Designing a minibinder for a Motiliproteus DUF2249 protein

The starting design is a helical minibinder of 65 residues, set against a DUF2249 domain-containing protein from Motiliproteus. Every structure here is a prediction, and every binding outcome is computed from those structures rather than measured.

Starting binder: SMTEYLKKLVKIVPKFKDEEDFKWLAAFFKRMVKKFKKTGKKELAEILESGLKEAERKIEELRAQ

Target, possibly one domain of the full protein: MLDPDRLDAIELDVSELEPPEPLLEVFKALCQLPAGHRLQVTHRRIPYPLFEMLALSGYHHRYEQQLQQVLIQIWPGDSADPDALARLVSAAGPCE

Computed backbone of the complex, before any changes:
């Protein structure tokens, strides 16, 4: 069991992006997340759909509402499936 | 499998109540449906189209209130 407070952070700011781009950027970062790290995301609002999608892929999260933004921590659980996230990002990316 | 994953994904749509959450889901589903259709993955697109239609119905319902 990973303790998120003992993981080094990789920071991602999606607060300026419009849907679905915040979801896609978070998934992309998780696909590339190094061992021993958590993803720290700055978001404009509480993204409840993201949390459900993370749970389906085996990722844990916590969040804190701040004055003008939401700070989210994301880290892999025992059943995390980054290959599933990679396939979603590939499917949802630019049409080329 | 991606089929199984997408079936689980569309089942999350009824869990939400806010128009903004449905807008997020719709935007994501639209992007994926477009990509799956362009790459010939018709079954995957059809699964997500059902979730997209449900999210759009929820948006219409909330706006009619």
């Amino acid at each position: 069991m990973l303790d998120p407070d003992r993981l080094d952070a990789i920071e991602l700011d999606v607060s300026e992006l419009e849907p679905p781009e915040p979801l896609l950027e978070v998934f992309k970062a998780l696909c590339q997340l190094p061992a021993g790290h958590r993803l720290q995301v700055t978001h404009r609002r509480i993204p409840y759909p993201l949390f459900e999608m993370l749970a389906l892929s085996g990722y844990h999260h916590r969040y804190e509402q701040q004055l003008q933004q939401v700070l989210i921590q994301i880290w892999p659980g025992d059943s995390a499936d980054p290959d599933a996230l990679a396939r979603l990002v590939s499917a949802a990316g630019p049409c080329e | 499998s991606m089929t199984e994953y997408l079936k689980k994904l569309v089942k999350i749509v009824p869990k939400f109540k806010d128009e903004e959450d449905f807008k997020w889901l719709a935007a994501f589903f639209k992007r994926m449906v477009k990509k799956f259709k362009k790459t010939g993955k018709k079954e995957l697109a059809e699964i997500l189209e059902s979730g997209l239609k449900e999210a759009e119905r929820k948006i219409e319902e909330l706006r009619a209130q």

Two binder helices meet the target. On the first, Tyr5, Leu9 and Ile12 cover the area around target Met53 and Leu56, while Lys15 pairs with target Glu52. On the second, Asp21 pairs with target Arg45, Trp24 and Phe28 lie near target Leu23, and Met32, Lys35 and Phe36 reach the end of the target's last helix. Each variant is built on the best design so far, the incumbent, and compared with it.

1. F36M, in the second helix, leaves computed binding about the same. Methionine rests against target Ala91 just as phenylalanine does, which suggests that this small nonpolar contact does not need a ring. The starting design remains the incumbent.

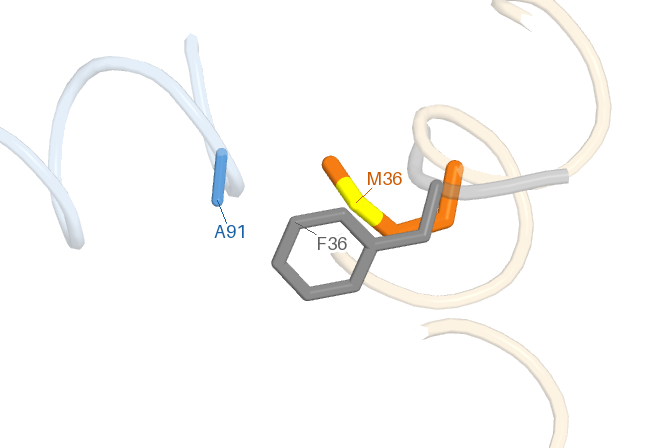
F36M beside target Ala91, with the old side chain in gray, the new one in orange and the target in blue. Each close-up shows one of several predicted models, with close polar atoms joined by dashes; the description keeps to bonds found in a majority of the models.

2. With Y5F, in the first helix, computed binding holds steady. Removing the hydroxyl costs a hydrogen bond to target Ser57, but the ring stays against target Leu56 and Leu88 and also reaches Ala84. The hydrogen bond looks dispensable, though the substitution is not kept.

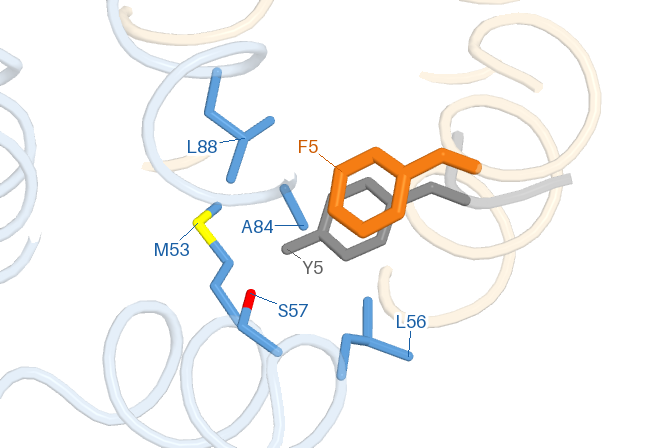
Y5F among target Leu56, Ser57, Ala84 and Leu88.

3. F16S, W24L and A27Q together make no real difference to computed binding. In the binder's loop, Ser16 gives up target Tyr48 and Glu52 and only grazes Pro49. In the second helix, Leu24 keeps target Pro19 and Leu23 while exchanging its other contacts for Pro20 and Pro49, and Gln27 retains only target Pro19. None is carried forward.

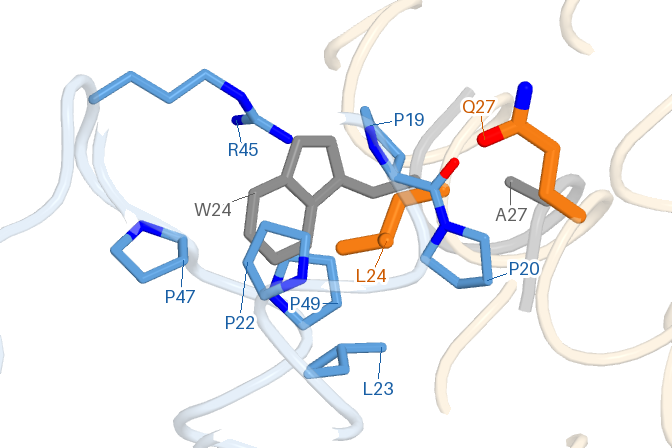
W24L and A27Q near target Pro19, Pro20, Leu23 and Pro49.

4. W24E sends computed binding up. Tryptophan spreads across target Pro19, Pro22, Leu23, His43 and Pro47, whereas glutamate touches just Pro19 and Leu23. Binder Phe28 also gains target Ala92. A smaller, polar side chain may suit this spot near the charged target Arg45, although no salt bridge from Glu24 appears in this model. This variant becomes the incumbent.

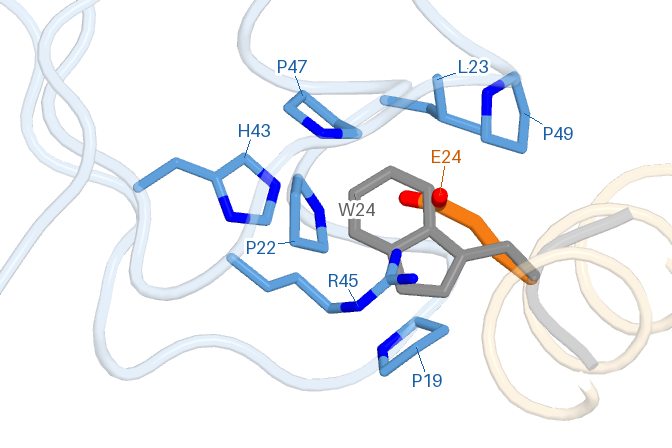
W24E with target Pro19, Leu23, His43, Arg45 and Pro47.

5. Combining Y5M, M32V and K35L leaves computed binding level. Met5 holds only target Leu56, and Val32 moves from target Ala91 and Ala92 to Leu88. Leu35 cannot make lysine's hydrogen bonds to the target backbone at Ser90 and Gly93. The contacts do not explain why these losses cost so little, and the incumbent stands.

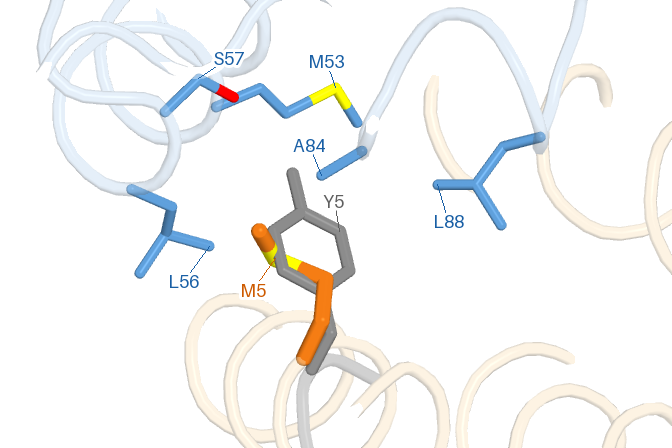
Y5M near target Leu56, Ser57, Ala84 and Leu88.

6. With M2D, F16Y and K35H, computed binding goes down. Asp2, at the start of the first helix, forms a salt bridge with target Arg87, but Tyr16 loses target Glu52 and His35 loses the hydrogen bonds to the target backbone. Binder Leu9 also slips off target Leu56. Any of the substitutions could be responsible, and all are dropped.

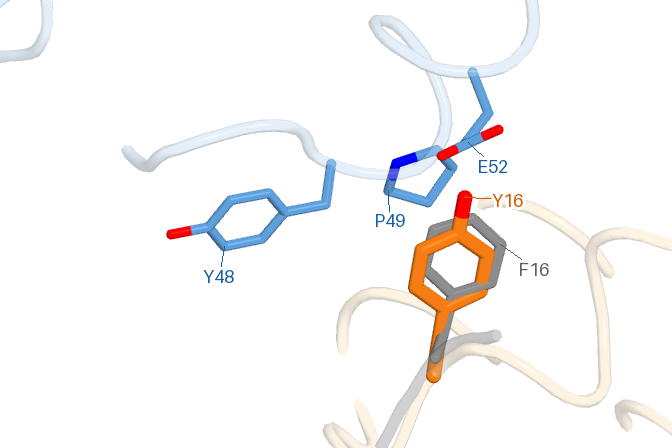
F16Y beside target Tyr48, Pro49 and Glu52.

7. M2F, F16M and D18S together push computed binding up. Phe2 keeps target Arg87 and adds Leu88. In the loop, Met16 holds target Tyr48 and Pro49 but releases Glu52, and Ser18 brushes target Arg45 where aspartate has no stable contact. Binder Ile12 gains target Leu56, and binder Lys35 gains target Cys95. Broader nonpolar packing may be the reason, but no single substitution can take the credit. All three enter the incumbent.

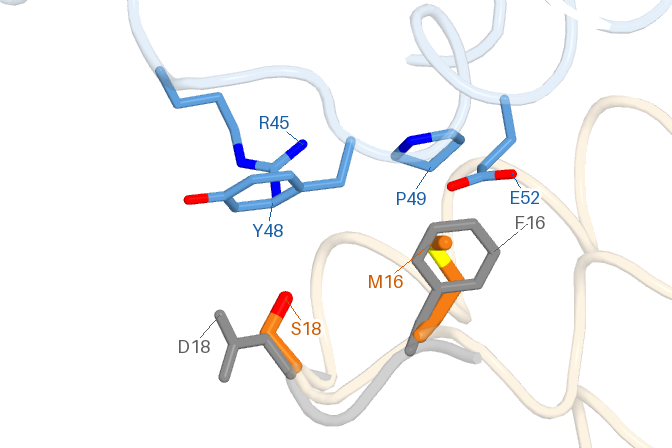
F16M and D18S with target Arg45, Tyr48, Pro49 and Glu52.

8. F2M, Y5F and E24W send computed binding far down. Met2 loses target Leu88, and Phe5 loses target Leu56 and Ser57. Trp24 touches more of the target but removes the salt bridge that Glu24 now makes with target Arg45. Since Y5F alone is neutral in variant 2, the two reversions are the likelier causes. The incumbent is unchanged.

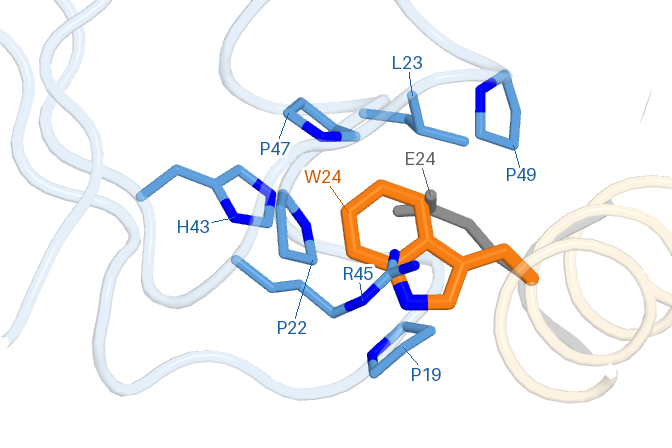
E24W among target Pro19, Leu23, His43, Arg45 and Pro47.

9. Y5F, K8S and I12L, all in the first helix, keep computed binding about where it is. Phe5 preserves tyrosine's packing without its hydrogen bond, and Ser8 touches target Leu56 as lysine does. Leu12 loses target Met53, while binder Leu9 shifts from target Met53 and Leu56 to Leu88. This nonpolar face seems able to rearrange, but nothing is adopted.

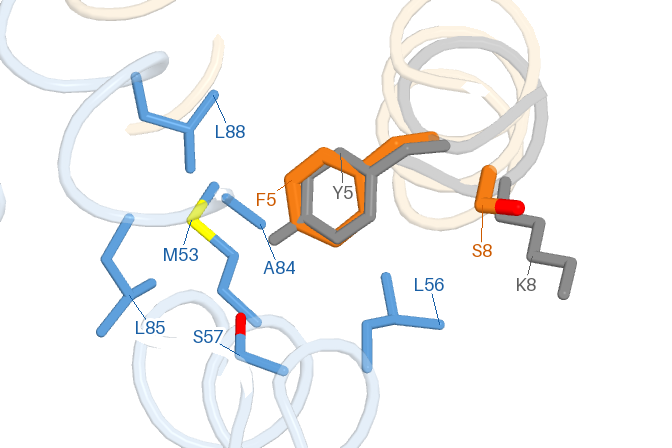
Y5F and K8S near target Met53, Leu56, Ser57 and Leu88.

10. Under Y5T, I12H and K35W, computed binding goes down. Thr5 has no lasting contact with the target, probably because it is too short. His12 hydrogen-bonds to target Glu52 but leaves Met53, and binder Lys15 loses its salt bridge. Trp35 lies against the target's tail without lysine's hydrogen bonds. The cost cannot be assigned to one position, and the variant is set aside.

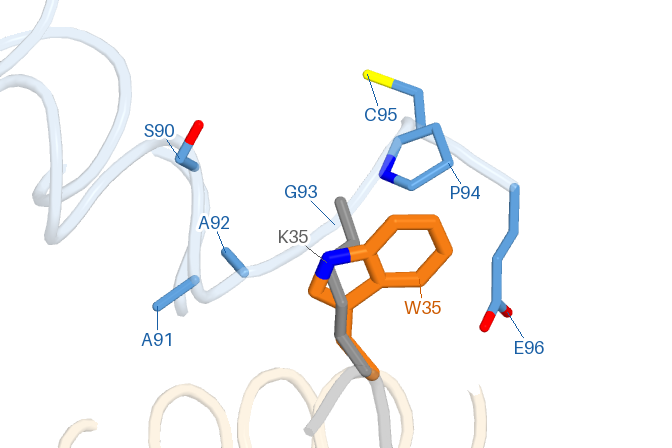
K35W beside target Ser90, Ala91, Gly93, Pro94 and Cys95.

11. Y5W, L6Y and E20M have little net effect on computed binding. Trp5 keeps target Ala84 and Leu88 but not Leu56 or Ser57. Its neighbor Tyr6, like the leucine it replaces, only skims the target. In the second helix, Met20 leans on target Arg45 as glutamate does, so charge may matter little there. The incumbent stays.

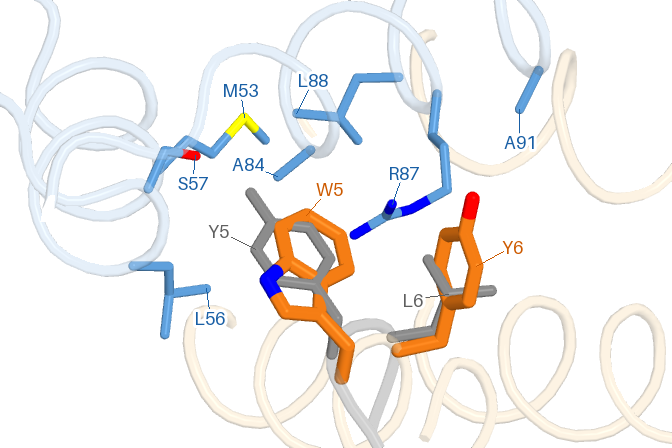
Y5W and L6Y with target Leu56, Ala84, Arg87, Leu88 and Ala91.

12. After M32L, computed binding is essentially unchanged. Leucine covers target Ala91 and Ala92 as methionine does, as one might expect from a nonpolar side chain of similar size. Nearby, binder Lys35 loses its hydrogen bond to target Gly93 and its contact with Cys95 at no evident cost. Met32 is retained.

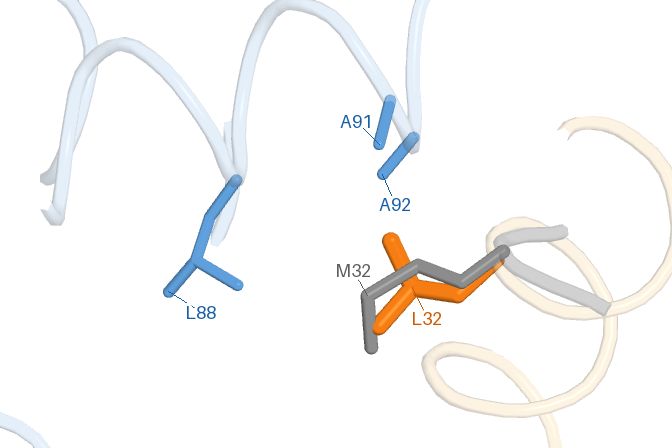
M32L near target Leu88, Ala91 and Ala92.

13. Y5S, L25W and K35H take computed binding down sharply. Ser5 keeps none of tyrosine's contacts, and His35 holds only target Ala91. In the second helix, Trp25 keeps target Pro49 and adds Met53, while binder Ile12 loses that methionine and binder Lys15 loses target Glu52. Both a gap at position 5 and crowding at 25 are plausible contributors. The variant is discarded.

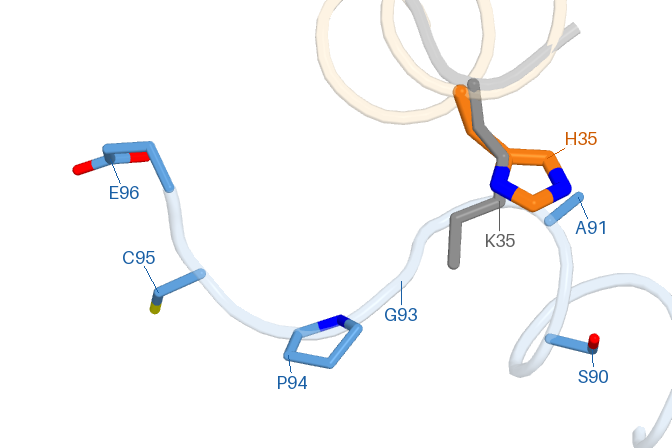
K35H beside target Ser90, Ala91, Gly93, Pro94 and Cys95.

14. With F2Y, E20D and E24Q, computed binding stays level. Tyr2 loses target Leu88, and Gln24 keeps only target Pro19. Salt bridges to target Arg45 disappear from binder positions 21 and 24, but Asp20 forms a new one. That bridge may compensate, or polarity alone may suffice at position 24. The incumbent remains.

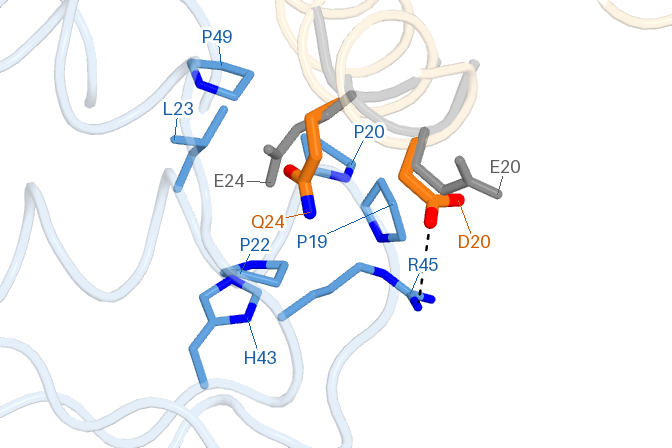
E24Q and E20D near target Pro19, Leu23 and Arg45.

15. K8S, M16H and R57Q produce no clear shift in computed binding. Ser8 still meets target Leu56, and His16 keeps target Tyr48 and Pro49 while adding Glu52. Binder position 57, in the third helix, has no regular target partner before or after. The loop appears to accept a polar ring, but the set is not kept.

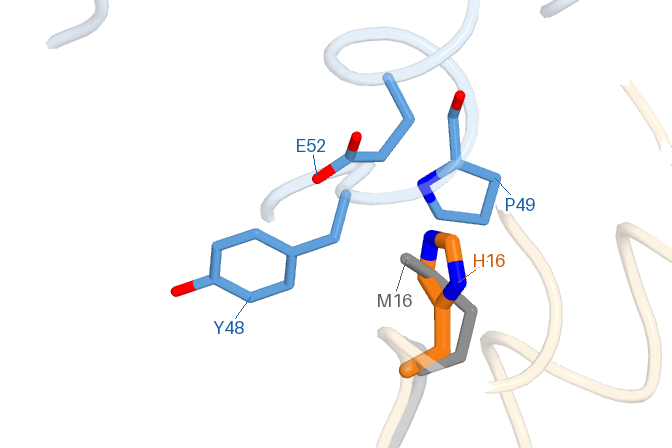
M16H beside target Tyr48, Pro49 and Glu52.

16. K37R leaves computed binding much as it is. Neither side chain at this second-helix position engages the target consistently, and the positive charge is preserved, so the interface has little reason to respond. Lys37 stays.

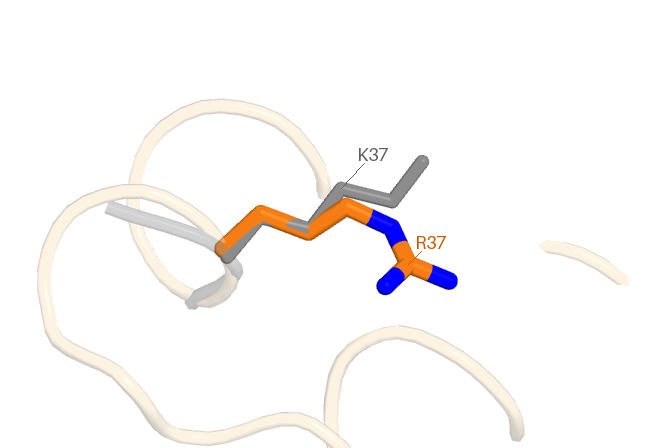
K37R, with no target residue near enough to draw.

17. On its own, K8S moves computed binding neither clearly up nor down. Serine and lysine both touch target Leu56, and binder Ala27 picks up target Pro19. In agreement with variants 9 and 15, position 8 seems to need neither length nor charge. The incumbent holds.

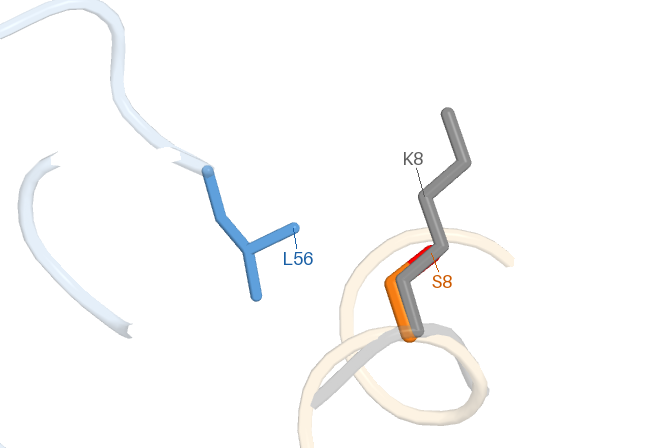
K8S beside target Leu56.

The best design overall is variant 7, which carries M2F, F16M, D18S and W24E. Its computed binding is far above that of the starting design, and its interface is predicted with confidence.

Final binder: SFTEYLKKLVKIVPKMKSEEDFKELAAFFKRMVKKFKKTGKKELAEILESGLKEAERKIEELRAQ

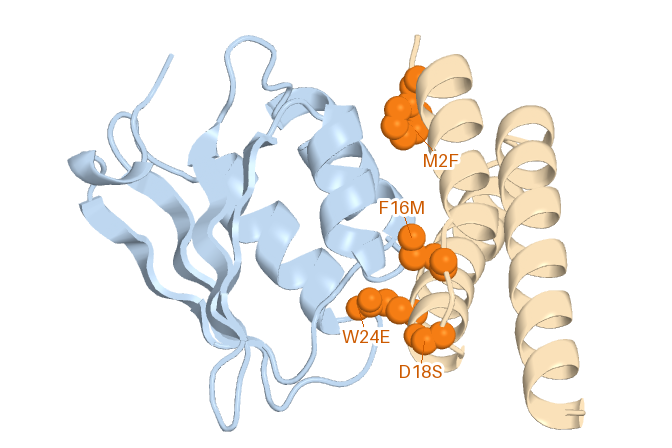
The final complex, with the target in pale blue, the binder in pale orange and the side chains changed from the start as orange spheres.

For this target, the predictions favor a nonpolar binder face with polar side chains around it. Binder Phe28 sits at the center, spanning target Leu23, Leu24, Phe27, Met53 and Leu88, while binder Leu9 and Ile12 cover target Met53 and Leu56. Binder Lys15, Asp21 and Arg31 pair with target Glu52, Arg45 and Glu21, respectively. Apart from Ile12, these binder residues are never substituted, so their importance is inferred from contacts alone.

Among the binder positions that vary, the clearest preference is for glutamate over tryptophan at 24, and it seems sensible to keep an acidic group within reach of target Arg45. Position 5 appears to need a large, mostly nonpolar side chain, with tyrosine, phenylalanine, tryptophan and methionine all tolerated. Phe2, Met16 and Ser18 are favored as a group. Positions 32 and 36 accept other nonpolar residues, and Lys35 suits the backbone of the target's tail, although a variant with leucine there holds level.

The predictions argue against tryptophan at 24 and, less directly, against short polar residues at 5 and histidine or tryptophan at 35, which appear only alongside other substitutions. They also caution against adding bulk simply to touch more of the target, since at position 24 the side chain with the smaller footprint gives the better computed binding.